# Mutational analysis of a minibinder against a Streptomyces I36 family protein

The binder covered a surface of strand and neighbouring loops near the C-terminal end of its target, a peptidase inhibitor family I36 protein from Streptomyces. The target sequence given here may represent one domain of that protein.

Target sequence: MRIRTLASLAAIGTAVALTTPTPTLAAEAPRHCVVDLSQGPAAQPVCVTSFTAAIARATGGRVIDAPADPAKALKDRKLADRIYNSPGGAPPLAKADGPRPAAMAAADSGGVIVATFFEHWNYQGSSLTFTAPAKCKDDGGWDWGYSTLKYNDAVSSFFTAGNCHVELFEDTYFKGAHAYYENAVPRLTVMNDAASSIRLH

Starting design, an 81-residue helical minibinder: MREYTEEEREFIEKLFKVAKEKAEKFPPEEREDALKELRPFQKHRDKQGPGFFRLLAKTFGISEEELGIDDYEKFKKFFKQ

Folding the sequences together gives this model.
Amino acid sequence: MRIRTLASLAAIGTAVALTTPTPTLAAEAPRHCVVDLSQGPAAQPVCVTSFTAAIARATGGRVIDAPADPAKALKDRKLADRIYNSPGGAPPLAKADGPRPAAMAAADSGGVIVATFFEHWNYQGSSLTFTAPAKCKDDGGWDWGYSTLKYNDAVSSFFTAGNCHVELFEDTYFKGAHAYYENAVPRLTVMNDAASSIRLH
Amino acid sequence: MREYTEEEREFIEKLFKVAKEKAEKFPPEEREDALKELRPFQKHRDKQGPGFFRLLAKTFGISEEELGIDDYEKFKKFFKQ
Repeated sequence: MRIRTLASLAAIGTAVALTTPTPTLAAEAPRHCVVDLSQGPAAQPVCVTSFTAAIARATGGRVIDAPADPAKALKDRKLADRIYNSPGGAPPLAKADGPRPAAMAAADSGGVIVATFFEHWNYQGSSLTFTAPAKCKDDGGWDWGYSTLKYNDAVSSFFTAGNCHVELFEDTYFKGAHAYYENAVPRLTVMNDAASSIRLH
Repeated sequence: MREYTEEEREFIEKLFKVAKEKAEKFPPEEREDALKELRPFQKHRDKQGPGFFRLLAKTFGISEEELGIDDYEKFKKFFKQ
């Protein structure tokens, strides 16, 4: 947490008290980031300023109007289905050899949303949305992984999609204590603020 | 999946029983969430990794005495890592 000190100079001849404000620990603004897991488990996140913008990026422009409050989006079944019921693992028609329009090429970068992780309980705070080229197979193995959740990626809740189930690991690179979760979790207890890497099954 | 001996399975089921008893004593606003989290963990007990049972015991405040000191010593490997 960074401390920002504001120094104030007193005006001469006024009753204004000479106070330096007690430094207040400034909370960082929520960040909303997207990780494209097709680039591997160490893919770098791309961060934007709102959940709405993160979902627009994650869906390749298919959904540009998600509510800014993620809890509102996730509790409305129709909105959640629009955001998280991405088309199956088939790639965009890009494997046809024809060129695509530049706008559609930018929109096709999103892939399938497989999970969104949140800093606080009940889908609040900073978010990290994962996309992948295909849904999870859910066949006893794992499909995707993210090797390093950084300190500012603390996880207290998550939502899953794309037929994926989340496994949280205490340490980076899929090490340490770990827990498998069948469903979305609005309030982590066992692994609350403990996850440093994940697998998606 | 992890393969457990019959004795290990019985101990794991005891651990979940104690965790549920502890969760029933949580404040009302936490109780339902704790029980909802435990149910899938128990269903998928074979998928939980090393150290999971340590974290489970810590989260629910489960003591060695509540598990039985003999059982705790016998299965203490579940609480490492």

All structures and binding outcomes described here were computed, not measured.

In the starting model, the binder's second helix lay against target residues from Ala179 to Val190. The following loop hydrogen-bonded to the target backbone at His178 and Tyr180, and the third helix reached target Glu170, Ala177 and Val190. Each round introduced mutations into the best design so far, termed the reference, and was judged against it.

## Phe41Trp and Pro50Asn

Phe41Trp with Pro50Asn was predicted to impair binding severely, and the starting design remained the reference. Binder Phe41 had rested against target Ala179, Tyr181 and Val190, and binder Pro50 against target His178. The mutant could not be placed reliably on the target. The larger indole may have fitted poorly, although the loss of proline from the start of the third helix could also have mattered.

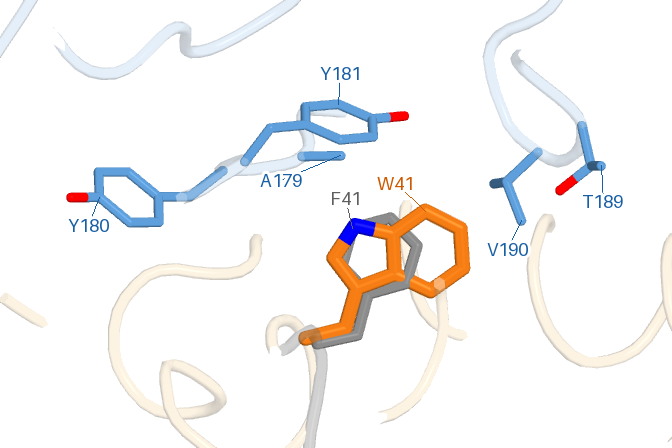
Phe41Trp, with the old side chain in gray, the new one in orange, and target Ala179, Tyr180, Tyr181, Thr189 and Val190 in blue. These views use one predicted model apiece and draw its polar contacts as dashes; the text goes by what most predictions agree on, which may be fewer bonds.

## His44Asn, Gly49Ser and Leu55Ile

The combination of His44Asn, Gly49Ser and Leu55Ile was computed to be favorable and became the reference. Asn44 preserved the contact with target Tyr180 and the hydrogen bond to Glu182. In the binder loop, Ser49 kept the backbone pairing with target His178 while adding contact and hydrogen bonding to that residue. Position 55 turned from target Ala177 to Val190. A better-anchored loop or closer hydrophobic packing could each explain the gain.

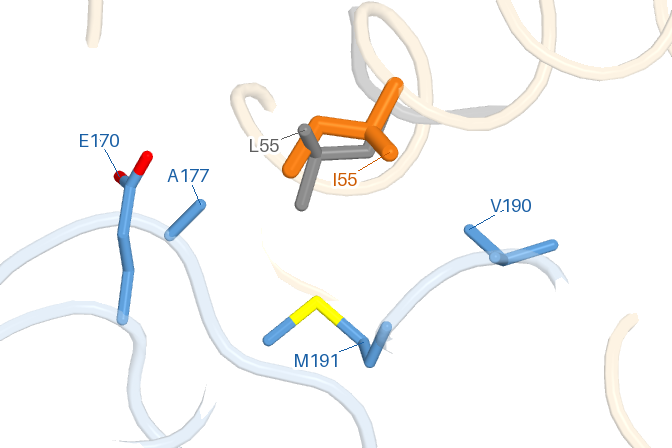
Leu55Ile beside target Glu170, Ala177, Val190 and Met191.

## Lys47Asn and Gly51Met

For Lys47Asn with Gly51Met, the predicted effect was strongly negative, and neither was kept. Asn47, at the end of the second helix, still touched target Tyr180, while Met51 leaned on target Ala177, which glycine had only grazed. These contacts did not explain the decline.

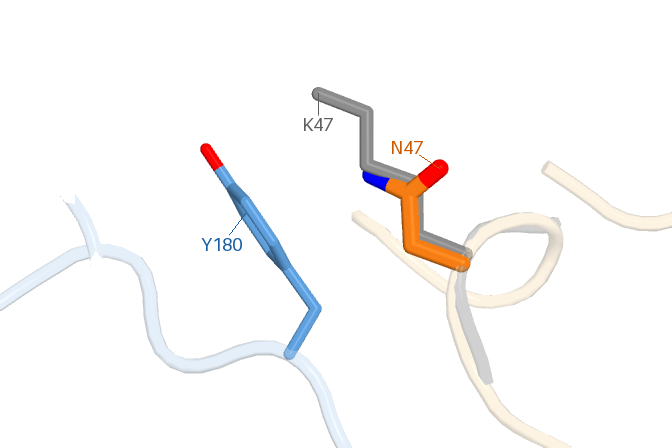
Lys47Asn next to target Tyr180.

## Lys47Ser and Ile55Leu

Lys47Ser, paired with the reversion Ile55Leu, was predicted to be very harmful, leaving the reference unchanged. Ser47 stayed against target Tyr180, but binder Asn44 lost its contact with that ring. Leu55 merely brushed target Val190, where isoleucine had sat firmly. Although binder Phe52 gained contact with target Met191, looser packing at the other sites may have outweighed it.

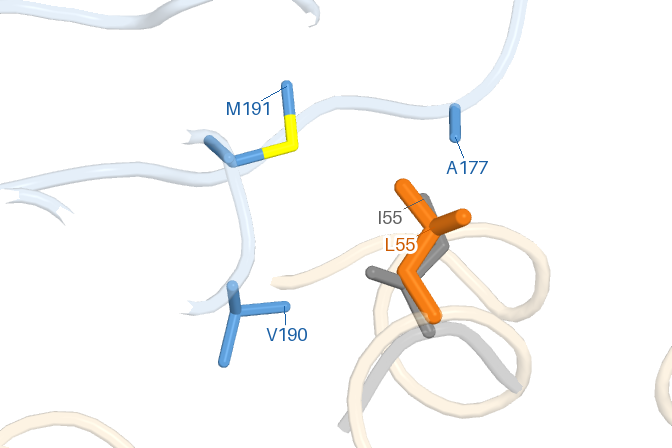
Ile55Leu with target Ala177, Val190 and Met191.

## Gln48Asn, Phe52Trp and Ile55Met

Together, Gln48Asn, Phe52Trp and Ile55Met were computed to be highly unfavorable and were discarded. Asn48 retained the hydrogen bond to the backbone of target Tyr180. Trp52 added contact with target His178, and both it and Met55 reached target Met191. However, the binder shifted, and its Asn44 came away from target Tyr180. The new contacts may have come at the expense of the overall fit.

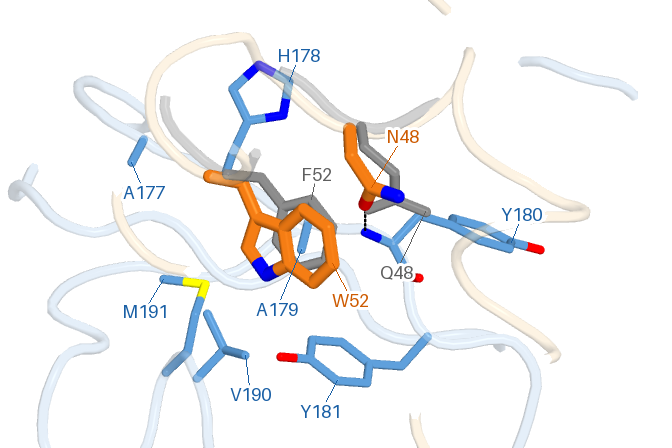
Phe52Trp and Gln48Asn against target Ala177 through Tyr181, Val190 and Met191.

## Glu37Tyr and Ile55Met

Glu37Tyr with Ile55Met was predicted to impair binding, so the reference stood. Glu37, in the second helix, had hydrogen-bonded to target Thr189; tyrosine did so too and also bonded to the target backbone at Thr189 and Val190. Met55 left target Val190 for Glu170 and Ala177. Giving up that hydrophobic contact, or the charge at position 37, may have offset the added bonds.

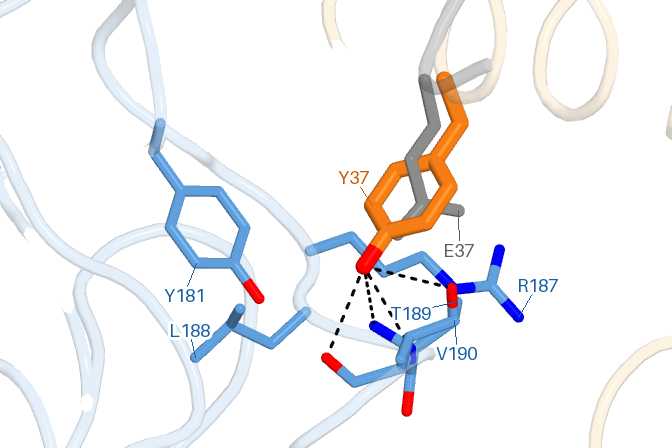
Glu37Tyr near target Tyr181 and Arg187 through Val190.

## Glu30Arg and Phe52Gln

The predicted effect of Glu30Arg with Phe52Gln was strongly negative, and both were dropped. No dependable model of the complex emerged. Binder Phe52 had covered target Ala179 and Val190, a nonpolar patch that probably suited glutamine poorly. Binder Glu30 had lain just within reach of target Arg187, so arginine there may also have introduced repulsion.

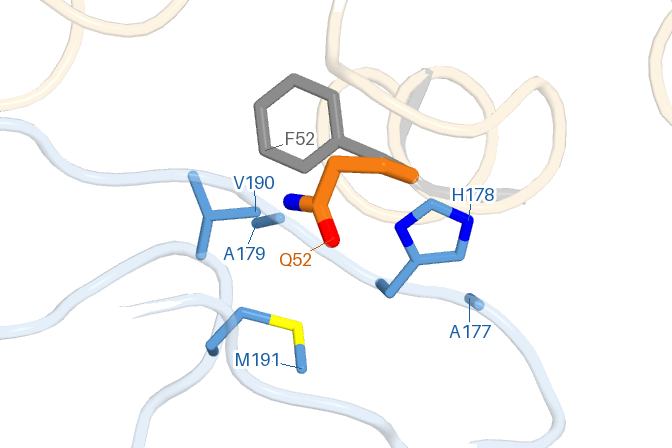
Phe52Gln with target Ala177, His178, Ala179, Val190 and Met191.

## Glu37Leu and Leu56Ala

Glu37Leu and Leu56Ala were jointly predicted to be very harmful and were not retained. Leu37 could not reproduce glutamate's hydrogen bond to target Thr189 and scarcely met that residue. Ala56, in the third helix, still touched target Val190, but the binder moved on the surface. Removing a polar anchor and hydrophobic bulk together plausibly unseated it.

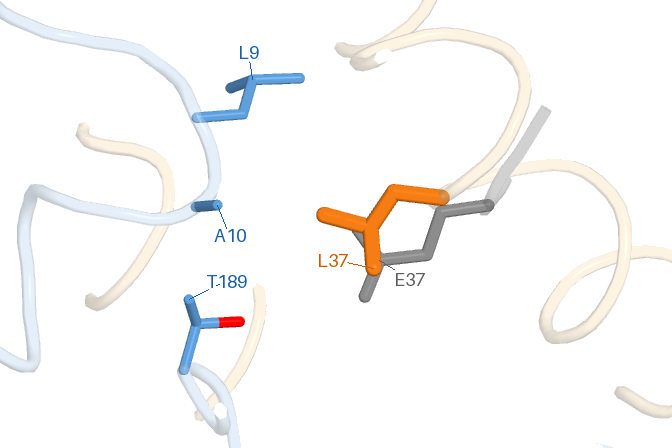
Glu37Leu with target Leu9, Ala10 and Thr189, the old binder superimposed on the new pose.

## Pro40Asn and Lys47Arg

Pro40Asn with Lys47Arg was predicted to improve binding, and this design became the reference. Pro40 had hardly engaged the target, whereas Asn40 hydrogen-bonded to its backbone at Tyr180 and Glu182. Arg47 remained against target Tyr180 and formed hydrogen bonds to His201 and the backbone of Gly140. Binder Phe52 also gained contact with target Met191. Both new side chains offered additional hydrogen-bonding groups, and removing proline may have relaxed the second helix, but their contributions could not be separated.

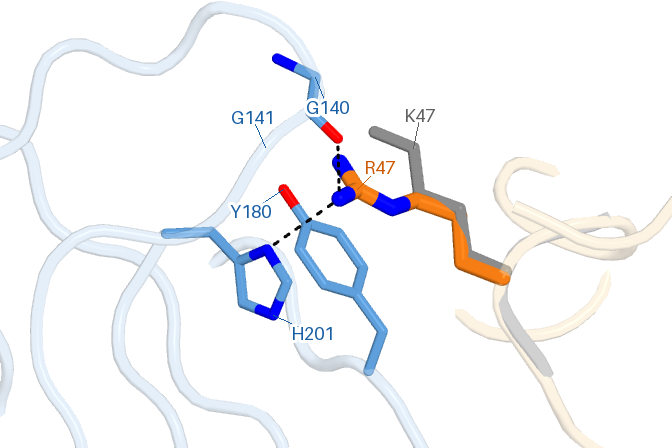
Lys47Arg among target Gly140, Gly141, Tyr180 and His201.

## Glu37Met and Gln48Leu

Combining Glu37Met with Gln48Leu was computed to be highly unfavorable, and the reference was kept. Met37 lost the hydrogen bonds to target Thr189 and the contacts with Tyr181 and Leu188. Leu48 still touched target Ala179 but no longer bonded to the Tyr180 backbone. Binder Asn40 lost its bonds to the target backbone as well, suggesting that these polar contacts supported one another.

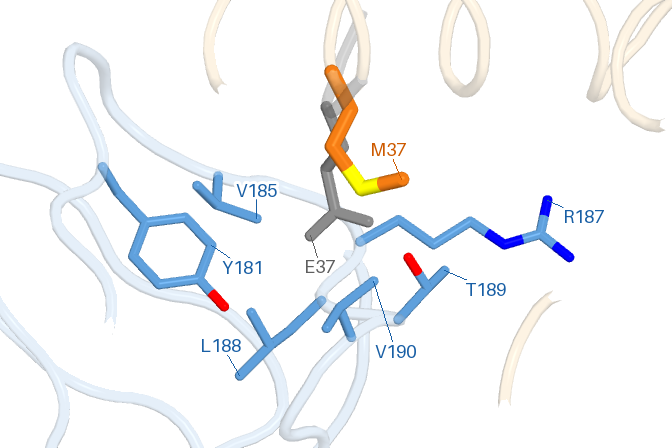
Glu37Met beside target Tyr181, Val185 and Arg187 through Val190.

## Gln48Tyr and Phe52Ser

Gln48Tyr with Phe52Ser was predicted to impair binding greatly and was set aside. The binder's placement became uncertain, so only the old contacts could be examined. Tyrosine may have been unable to replace glutamine's bond to the backbone of target Tyr180, while serine was probably too small and polar to cover target Ala179, Val190 and Met191.

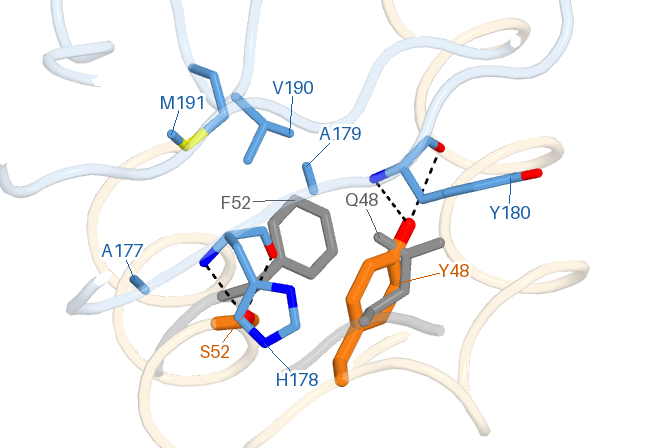
Gln48Tyr and Phe52Ser with target Ala177 through Tyr180, Val190 and Met191.

## Glu29Gln, Asp33Pro and Arg47Val

Glu29Gln, Asp33Pro and Arg47Val had a large negative predicted effect, and none was carried forward. Position 29 remained peripheral, but Pro33 removed a salt bridge to target Arg187 and may have distorted the second helix. Val47 touched target Tyr180 without arginine's bonds to Gly140 and His201. Despite new packing elsewhere, binder Asn40 lost its bonds to the target backbone, and binder Asn44 its contact with target Tyr180.

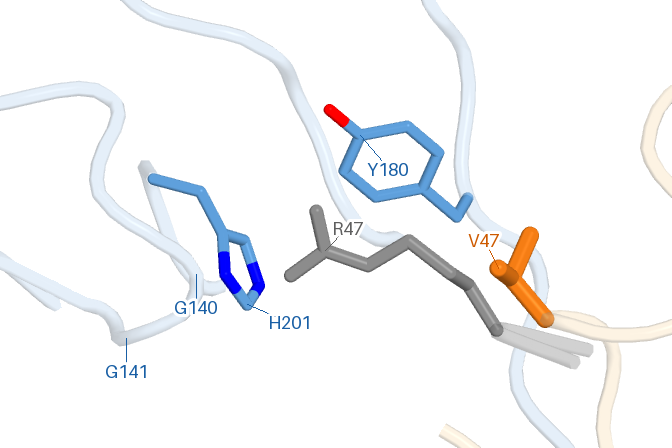
Arg47Val near target Gly140, Gly141, Tyr180 and His201.

## Arg2Tyr and Phe16Leu

Arg2Tyr with Phe16Leu was predicted to be helpful and gave the next reference. Arg2, in the binder's N-terminal loop, had made no lasting contact, whereas Tyr2 lay against target His178 and hydrogen-bonded to it. Position 16, in the first helix, had no persistent target contact before or after. Tyrosine thus offered the more direct explanation, although an effect of Leu16 on the fold could not be excluded.

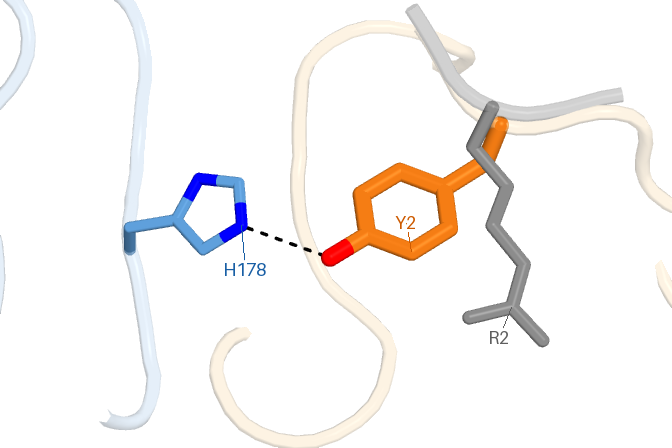
Arg2Tyr beside target His178.

## Glu30Asp and Asp33Asn

Glu30Asp and Asp33Asn together were predicted to be harmless but of no clear benefit, so the reference was retained. Asp30 kept the salt bridge to target Arg187 without glutamate's packing, and Asn33 added a hydrogen bond to that arginine's backbone. Binder Glu37 lost contact with target Tyr181. Gains and losses appeared to balance.

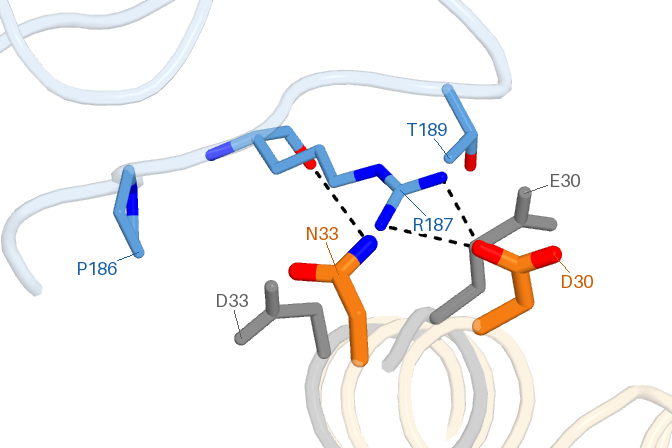
Asp33Asn and Glu30Asp with target Pro186, Arg187 and Thr189.

## Glu37Met and Gln48Tyr

Glu37Met with Gln48Tyr was computed to be highly unfavorable and was rejected. The mutant had no well-defined position on the target. Both replaced side chains had hydrogen-bonded to the target, at Thr189 and Tyr180 respectively, and their joint removal probably left the binder poorly anchored.

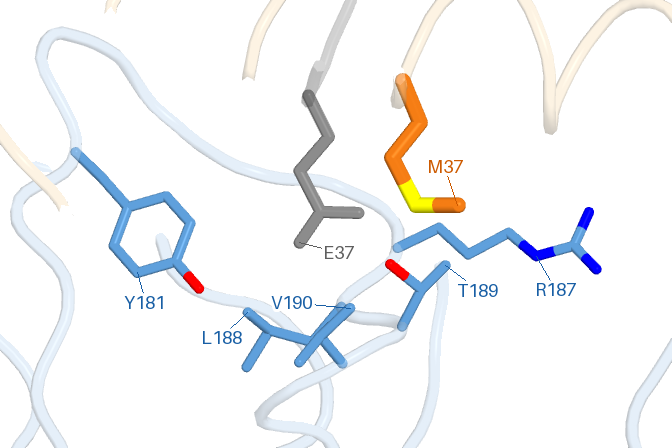
Glu37Met with target Tyr181 and Arg187 through Val190.

## The final design and the preferences of the target

The best design arose in the Arg2Tyr and Phe16Leu round and also carried Pro40Asn, His44Asn, Lys47Arg, Gly49Ser and Leu55Ile. It was predicted to bind far better than the starting design, with a confidently modelled interface.

Final sequence: MYEYTEEEREFIEKLLKVAKEKAEKFPPEEREDALKELRNFQKNRDRQSPGFFRILAKTFGISEEELGIDDYEKFKKFFKQ

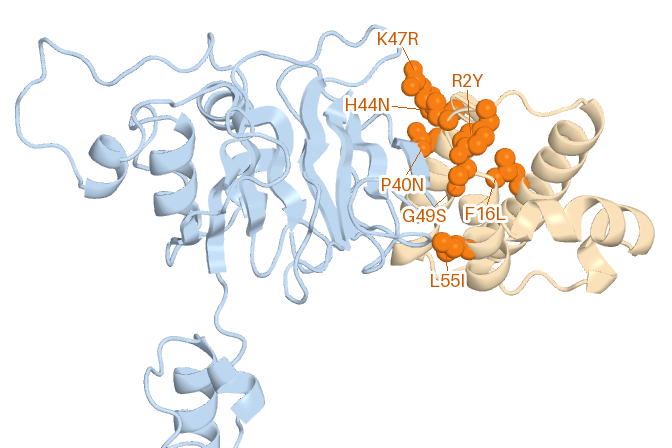
The final complex, with the target in pale blue, the binder in pale orange and side chains that differ from the start as orange spheres.

Because mutations always came in groups, preferences at single positions remained inferences. The predictions favored a hydrophobic centre over target Val190, formed by binder Phe41, Phe52, Ile55 and Leu56 and bordered by Thr59. Around it they favored hydrogen-bonding side chains, particularly those reaching the target backbone: Glu37 to target Thr189, Asn40 to target Tyr180 and Glu182, Gln48 to target Tyr180, and Ser49 to target His178.

At the rim, the preferred designs placed Tyr2 against target His178, Lys43 opposite target Glu182, and acidic or amide side chains at positions 30 and 33 near target Arg187. Asn44 and a long, basic residue at position 47 flanked target Tyr180, although the hydrogen bonds of Arg47 were absent from the final model.

The predictions disfavored designs with hydrophobic or aromatic replacements at binder positions 37 and 48, short side chains at 47, polar residues at 52, or tryptophan in place of either central phenylalanine. Additional contacts alone did not ensure better predicted binding; the favored designs added them while preserving both the hydrophobic centre and the hydrogen bonds to the target backbone.